Side-chain choices for a minibinder against an Imm-5-like protein

An asparagine beside the C terminus of the target, an Imm-5-like domain-containing protein from Anaerotignum, stands out in this site: helix, loop and strand residues of a 71-residue minibinder all converge on it. The structures here are computed, and every verdict on binding is a prediction rather than a measurement.

Target sequence: MAKLRKTLGSPTEPAVVALMEGMEGKSKETLTTWAMAYVTEKYLPLVAETPLFAELLEKTKDCMVSSLPLKEWKGLLSEARKASAAEKEPVREAAARAIVTACGTWQTPTNALGFCFYGAAAMAYHQAGTAETKETYDMLATKELEQILASLMQVKTAPDEQAAKLQWNC

Starting binder: MTLNLSRAEVLAILERYLSPATIELIREELAEDDDGDGLWFSFWANRDGEPVGWFDIVFSDDGATLDFDPR

The two are predicted to dock like this:
């Protein structure tokens, strides 16, 4: 019996290539702020009954402006990551993993791409249920990745912004 | 699939799937964090130029947890 995948999307599809290109030159602050805003709007509603993920989003903002100690934030991130992996419903697991990965961009900017694949899975399973074909999930994942790309294309980069060090391994 | 490994074991695995530049980034991040505890990466795994899955890796002070979502 085939298990649902935790991620959807391919590193070679045009939307993902464009996401990687669009993230180049952006700081970790810019990437994290964008990623958190996107997951708050699109994925947080899918796990709203679990307050931990909204708390992580708030505390990540606090950490980014140095109003929460780094060690305390790392502990919360670890707790939320474990909770996301323990979600039993595929939509909830994928959405939670997307949120945690988006917040994890503050620690490791390369995670900015990772949330996109979890988010694509969350939306595909949310829209179509969990009993569809690979072709259906691939199509829905591509649509979500295109929406994520459109969001990224609206983000502005400050002239003196320090680019994050990124490696996609694609 | 979730594996708990020593840092040496995890790095040996990652070197088979990640570019040298990606490995250098991981080593730099581990060196910058005082103990490397909780440092987290997610990335595509490649074998012979083909993507084979998604790795999610969390380091601790003496090891790492590897979560793999194969294609």
């Amino acid at each position: 019996m085939a298990k649902l995948r935790k991620t959807l999307g391919s590193p070679t599809e045009p939307a993902v290539v464009a996401l990687m290109e669009g993230m180049e030159g952006k700081s970790k602050e810019t990437l994290t702020t964008w990623a958190m805003a996107y997951v708050t709007e699109k994925y947080l509603p899918l796990v709203a009954e679990t307050p931990l993920f909204a708390e992580l989003l708030e505390k990540t903002k606090d950490c980014m402006v140095s109003s929460l100690p780094l060690k305390e934030w790392k502990g919360l991130l670890s707790e939320a990551r474990k909770a996301s992996a323990a979600e039993k419903e595929p939509v909830r697991e994928a959405a939670a993993r997307a949120i945690v990965t988006a917040c994890g961009t503050w620690q490791t900017p390369t995670n900015a791409l990772g949330f996109c694949f979890y988010g694509a899975a969350a939306m595909a399973y949310h829209q179509a249920g969990t009993a569809e074909t690979k072709e259906t999930y691939d199509m829905l994942a591509t649509k979500e990745l295109e929406q994520i790309l459109a969001s990224l294309m609206q983000v502005k980069t400050a002239p003196d912004e320090q680019a994050a060090k990124l490696q996609w391994n694609c | 699939m979730t594996l708990n490994l020593s840092r040496a074991e995890v790095l040996a695995i990652l070197e088979r799937y990640l570019s040298p530049a990606t490995i250098e980034l991981i080593r730099e991040e581990l060196a910058e964090d005082d103990d490397g505890d909780g440092l987290w990466f997610s990335f595509w795994a490649n074998r012979d130029g083909e993507p084979v899955g998604w790795f999610d890796i969390v380091f601790s002070d003496d090891g790492a947890t590897l979560d793999f979502d194969p294609r």

Each candidate is compared with the parent sequence, the best design so far, and its changes are kept only if it comes out ahead.

Trp54→Ile, on the binder's third strand, comes out behind in the prediction. Tryptophan lies against target Thr7, Gly114 and Phe117, whereas isoleucine misses Gly114, and binder Ser42 loses a hydrogen bond to target Asn111. A broad ring probably covers the surface over glycine better.

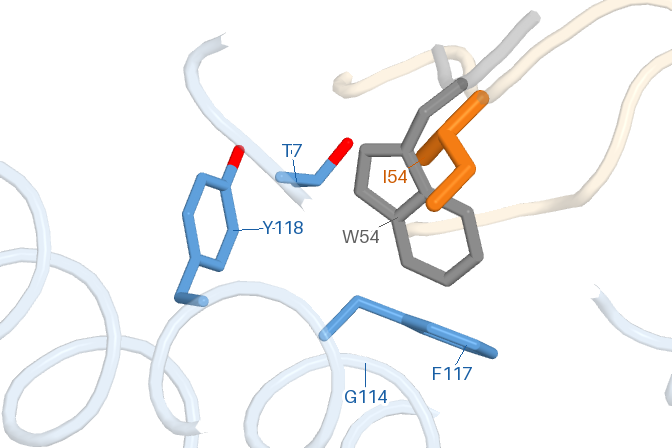
Trp54→Ile, with the old side chain gray, the new one orange, and target Thr7, Gly114, Phe117 and Tyr118 blue. Dashes in these pictures mark polar contacts in a single prediction; some don't hold up in repeat predictions, and the text doesn't count them.

Leu39→Ile/Asn46→Phe, both on the second strand, comes out ahead and becomes the parent sequence. Position 39 touches target Gln107 either way. Position 46 trades a hydrogen bond to the backbone of target Asn169 for packing against Pro11, Asn169 and Cys170. That added nonpolar contact is a plausible cause, though neither change is tested alone.

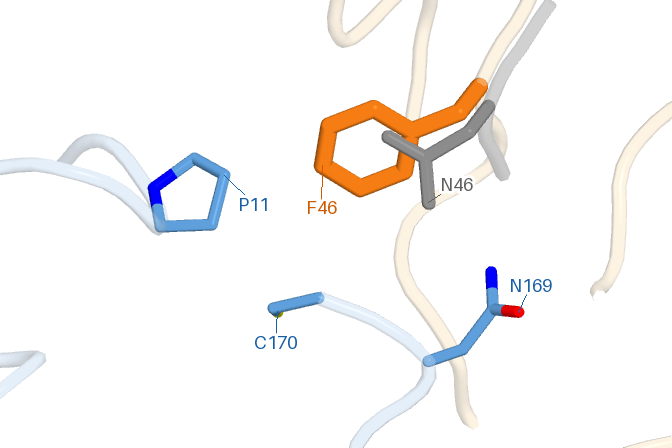
Asn46→Phe beside target Pro11, Asn169 and Cys170.

On this new parent, Trp54→Ile falls behind. The contact with target Gly114 disappears again, along with a hydrogen bond that tryptophan now makes to Tyr118. Isoleucine has neither the reach nor a side-chain donor to replace them.

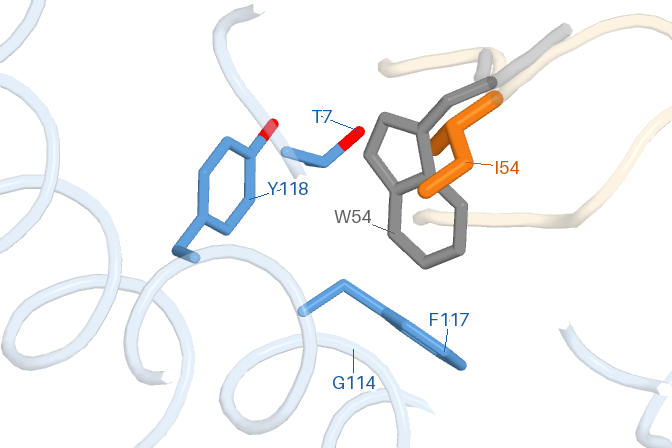
Trp54→Ile among target Thr7, Gly114, Phe117 and Tyr118.

The prediction puts Leu25→Ile/Phe46→Asp/Val58→Ala behind the parent. Ile25, on the second helix, still meets target Lys165 and Gln167, and Ala58, on the third strand, still meets Arg81. Asp46, however, leaves target Pro11 and Cys170 and only grazes Asn169, making the lost ring the likeliest cost.

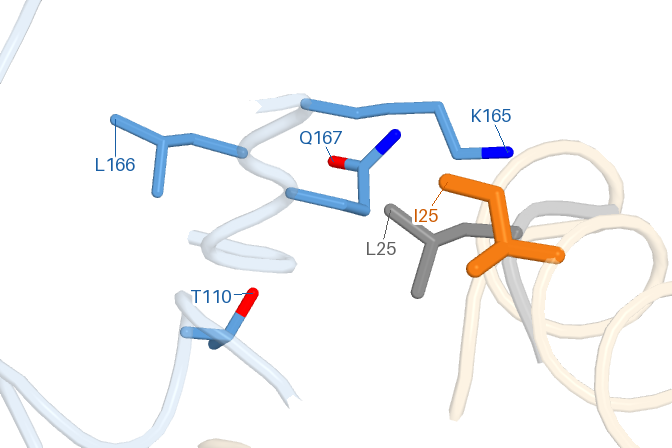
Leu25→Ile near target Lys165 and Gln167.

With Trp44→Pro/Phe46→Tyr, the candidate lands far behind. In the parent, these second-strand rings together cover target Ser10, Pro11, Phe117 and the C terminus. The candidate cannot be placed reliably on the target, so there are no new contacts to explain the drop or divide the blame.

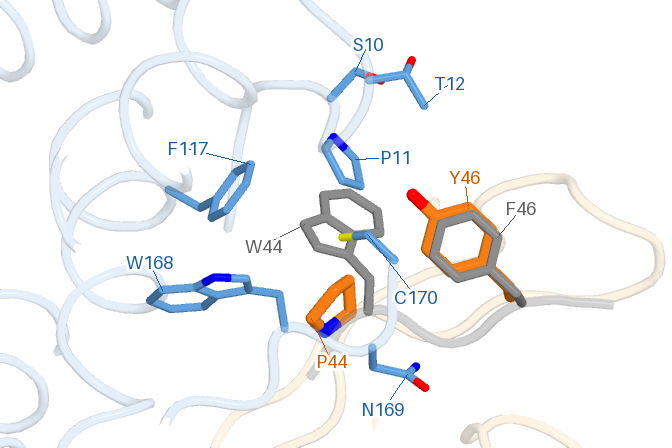
Trp44→Pro/Phe46→Tyr with target Ser10, Pro11, Phe117, Asn169 and Cys170.

Pro51→Ser/Val58→Asn, on the third strand, trails the parent. Binder Pro51 rests on target Pro11, while serine finds no stable partner. Asn58 stays against target Arg81. Losing the nonpolar contact between the prolines may matter, although a more polar position 58 could also contribute.

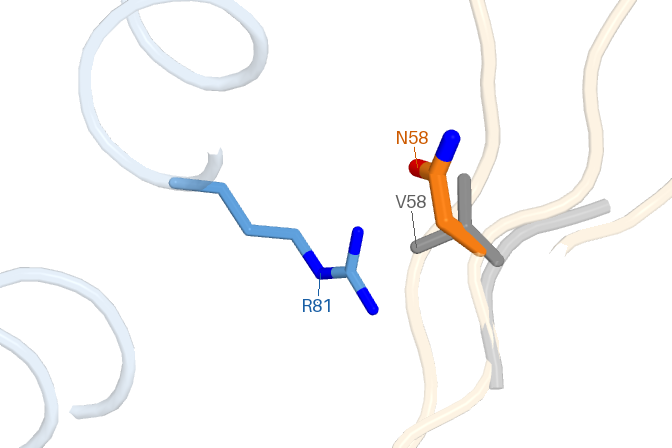
Val58→Asn next to target Arg81.

Trp44→Tyr/Pro51→Leu/Val58→Ser comes out behind. All three positions keep their packing partners, and Tyr44 even adds a hydrogen bond to the backbone of target Gly9, while binder Ser19 and Arg71 lose hydrogen bonds elsewhere. These mixed shifts offer no clear explanation.

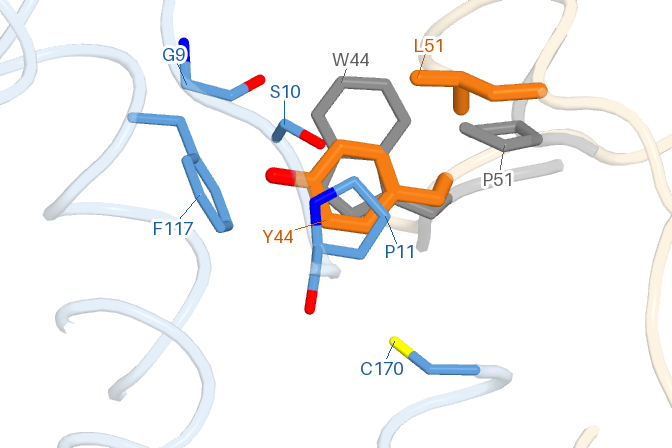
Trp44→Tyr/Pro51→Leu with target Gly9, Pro11 and Phe117.

Glu28→Arg/Arg71→Glu finishes about level, so the parent stays. At the binder's C terminus, Glu71 removes a positive charge near target Arg5 but gives up hydrogen bonds to Arg5, Thr7 and Gly9. On the second helix, Arg28 brings a positive charge close to target Lys165. The gains and losses may cancel.

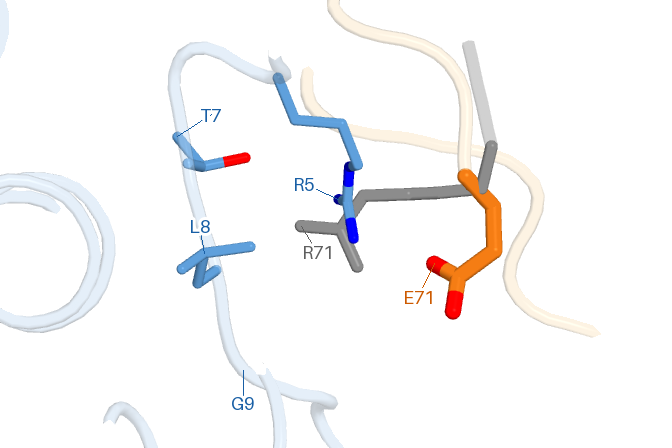
Arg71→Glu alongside target Arg5, Thr7 and Gly9.

For Glu29→Val/Arg71→His, the prediction is roughly a tie, and neither change is kept. Position 29, on the second helix, only brushes the target before and after. His71 hydrogen-bonds to target Arg5 and Thr7 without arginine's charge repulsion, but the bond to Gly9 goes, suggesting an even trade.

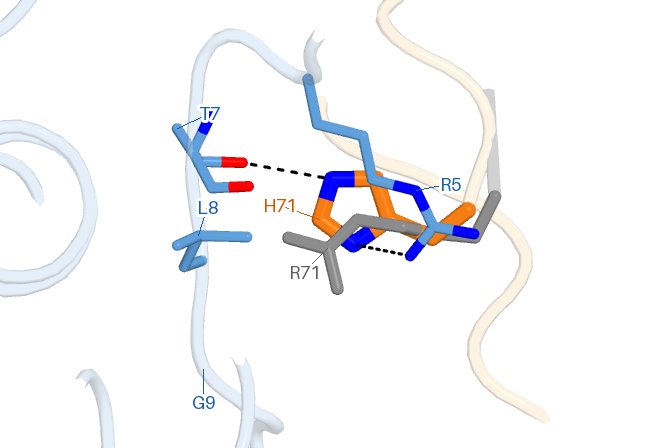
Arg71→His alongside target Arg5, Thr7 and Gly9.

Trp44→Lys, on its own, comes out far behind. Tryptophan lies against target Ser10, Pro11, Phe117 and Cys170, while the lysine candidate has no dependable modelled arrangement. A reasonable inference is that this largely nonpolar patch accommodates a charged side chain poorly.

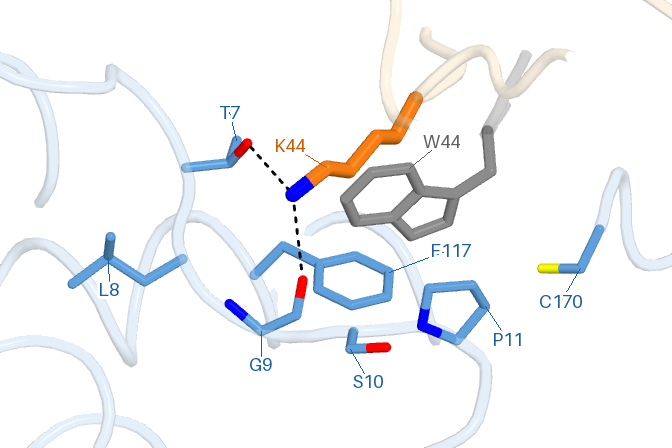
Trp44→Lys with target Ser10, Pro11, Phe117 and Cys170.

Leu25→Phe moves ahead in the prediction and is carried forward. The ring meets the same target residues as leucine, Lys165 and Gln167, but its binder neighbors gain contacts: Thr22 hydrogen-bonds to Gln167, Phe43 packs against it, and Glu29 forms a salt bridge with Lys165. This single change earns the credit, perhaps by seating the second helix better against the target's tail.

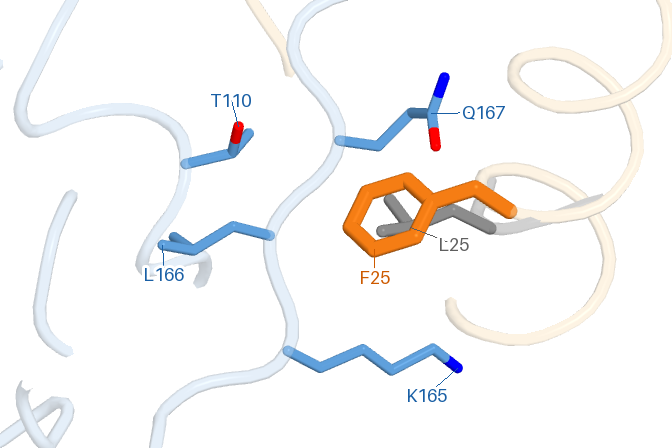
Leu25→Phe near target Thr110, Lys165, Leu166 and Gln167.

Glu29→His/Gly38→Asn/Trp40→Gln comes out ahead, giving a new parent sequence. His29 exchanges the salt bridge for hydrogen bonds to target Thr108 and the backbone of Gln107, while binder Glu32 takes over pairing with Lys165. On the second strand, Asn38 keeps glycine's backbone bond to Gln107. Gln40 gives up tryptophan's packing on target Arg81, Val100, Thr101 and Gly104, but hydrogen-bonds to Thr101 and extends its backbone bonding to Asn111. Polar side chains seem to suit these hydroxyls and amides, though no change is isolated.

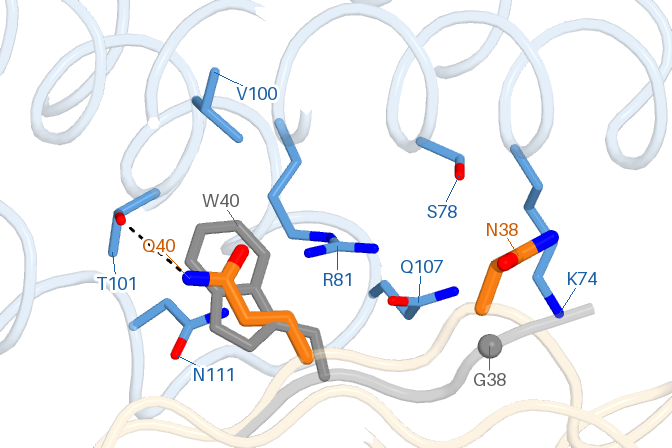
Gly38→Asn/Trp40→Gln with target Arg81, Thr101, Gln107 and Asn111.

Leu18→Met/Asp33→Asn, both in binder loops, leaves the prediction about where it was and is dropped. Methionine rests on target Asn169 as leucine does. Asn33 loses the salt bridge to target Lys74, which is either dispensable or offset by new packing from binder Phe25 and Phe43.

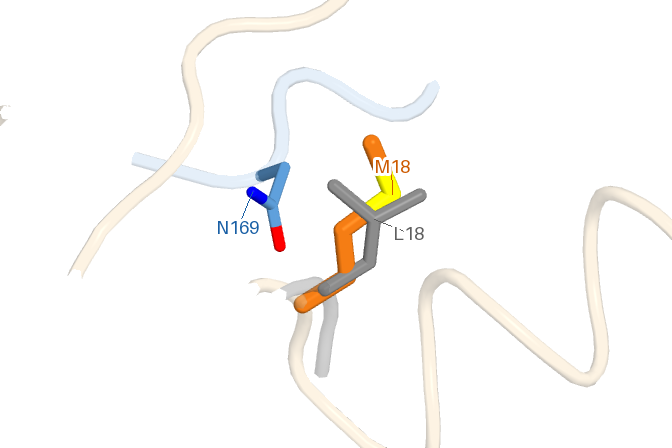
Leu18→Met beside target Asn169.

The candidate with Asn38→Ser/Arg71→Tyr falls behind. Ser38 preserves the backbone bond to target Gln107, and Tyr71 leans on Arg5 but lacks arginine's bond to Gly9. Elsewhere, binder His29 loses its hydrogen bond to target Thr108, and binder Glu32 and Asp35 lose salt bridges. These losses may outweigh extra packing by binder Trp44.

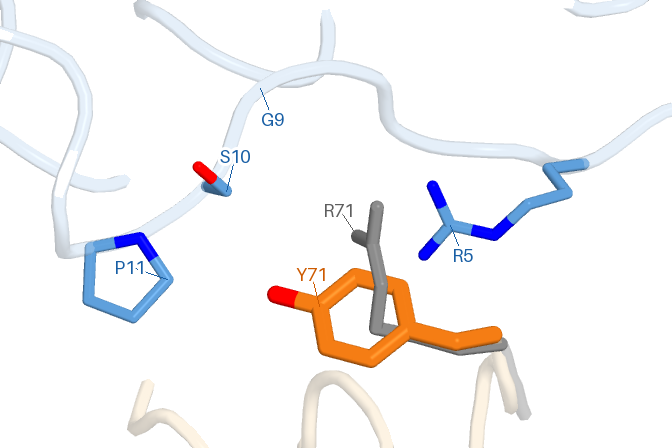
Arg71→Tyr near target Arg5, Gly9, Ser10 and Pro11.

Ser42→Val/Trp44→Pro runs about even with the parent and is not adopted. On the second strand, Val42 bonds to target Asn111 through its backbone in place of serine's hydroxyl, and also touches Gly114. Pro44 loses target Gly9, Ser10 and Phe117 but keeps Pro11 and the backbone bond to Asn169. Proline is therefore tolerated here, unlike in its earlier pairing, possibly because Val42 or the changes adopted since then compensate.

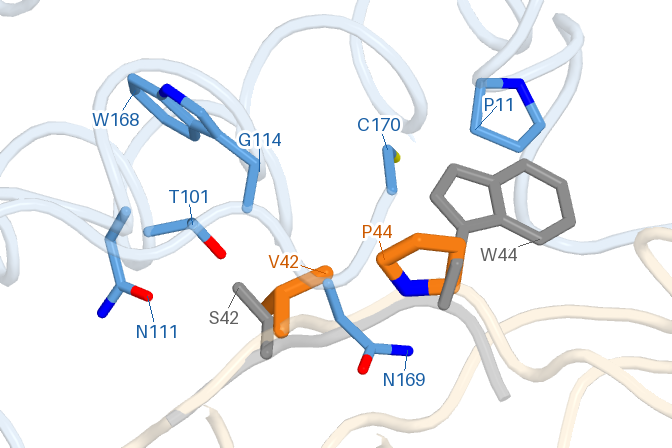
Ser42→Val/Trp44→Pro with target Pro11, Asn111, Gly114 and Asn169.

Phe46→Tyr/Trp54→Phe comes out ahead, and both changes are kept. Tyr46 holds target Cys170 but no longer packs against Pro11. Phe54 still covers target Thr7, Gly114 and Phe117, and replaces the hydrogen bond to Tyr118 with packing. Unlike isoleucine, it preserves a flat ring over Gly114, which may help, although its effect cannot be separated from that of Tyr46.

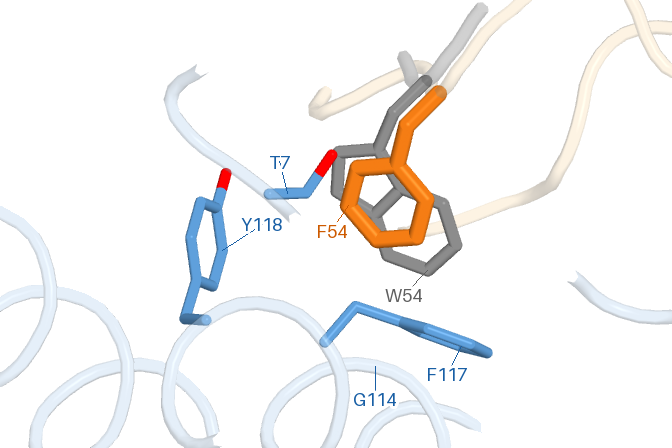
Trp54→Phe among target Thr7, Gly114, Phe117 and Tyr118.

That candidate is the best overall, far ahead of the start in the prediction and with a confidently modelled interface. It carries Leu25→Phe/Glu29→His/Gly38→Asn/Leu39→Ile/Trp40→Gln/Asn46→Tyr/Trp54→Phe.

Final binder: MTLNLSRAEVLAILERYLSPATIEFIREHLAEDDDGDNIQFSFWAYRDGEPVGFFDIVFSDDGATLDFDPR

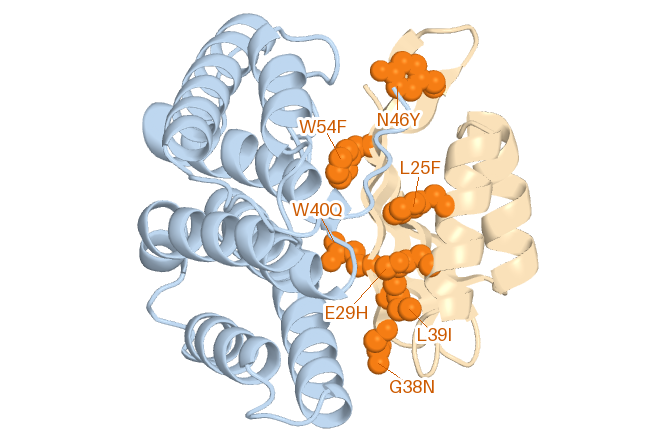
The whole final complex, with the target pale blue, the binder pale orange and side chains that differ from the start as orange spheres.

For this target, the predictions favor a binder whose second strand makes backbone hydrogen bonds to target Gln107, Thr108, Asn111 and Asn169, with aromatic side chains close by. They favor phenylalanine at binder position 25 against target Lys165 and Gln167, a ring at 46 by Cys170, and a ring at 54 over Gly114 and Phe117. Tryptophan is the best-supported choice at 44, though proline passes in one setting. Toward target Thr101, Gln107 and Thr108, they favor the binder's polar His29, Asn38 and Gln40 as a set.

The clearest things to avoid are lysine at 44 and isoleucine at 54, each unfavorable alone in the prediction. Evidence from combined changes also argues against aspartate at 46 and for keeping binder Pro51 and Val58, while no candidate that removes the charge repulsion at position 71 shows a predicted gain.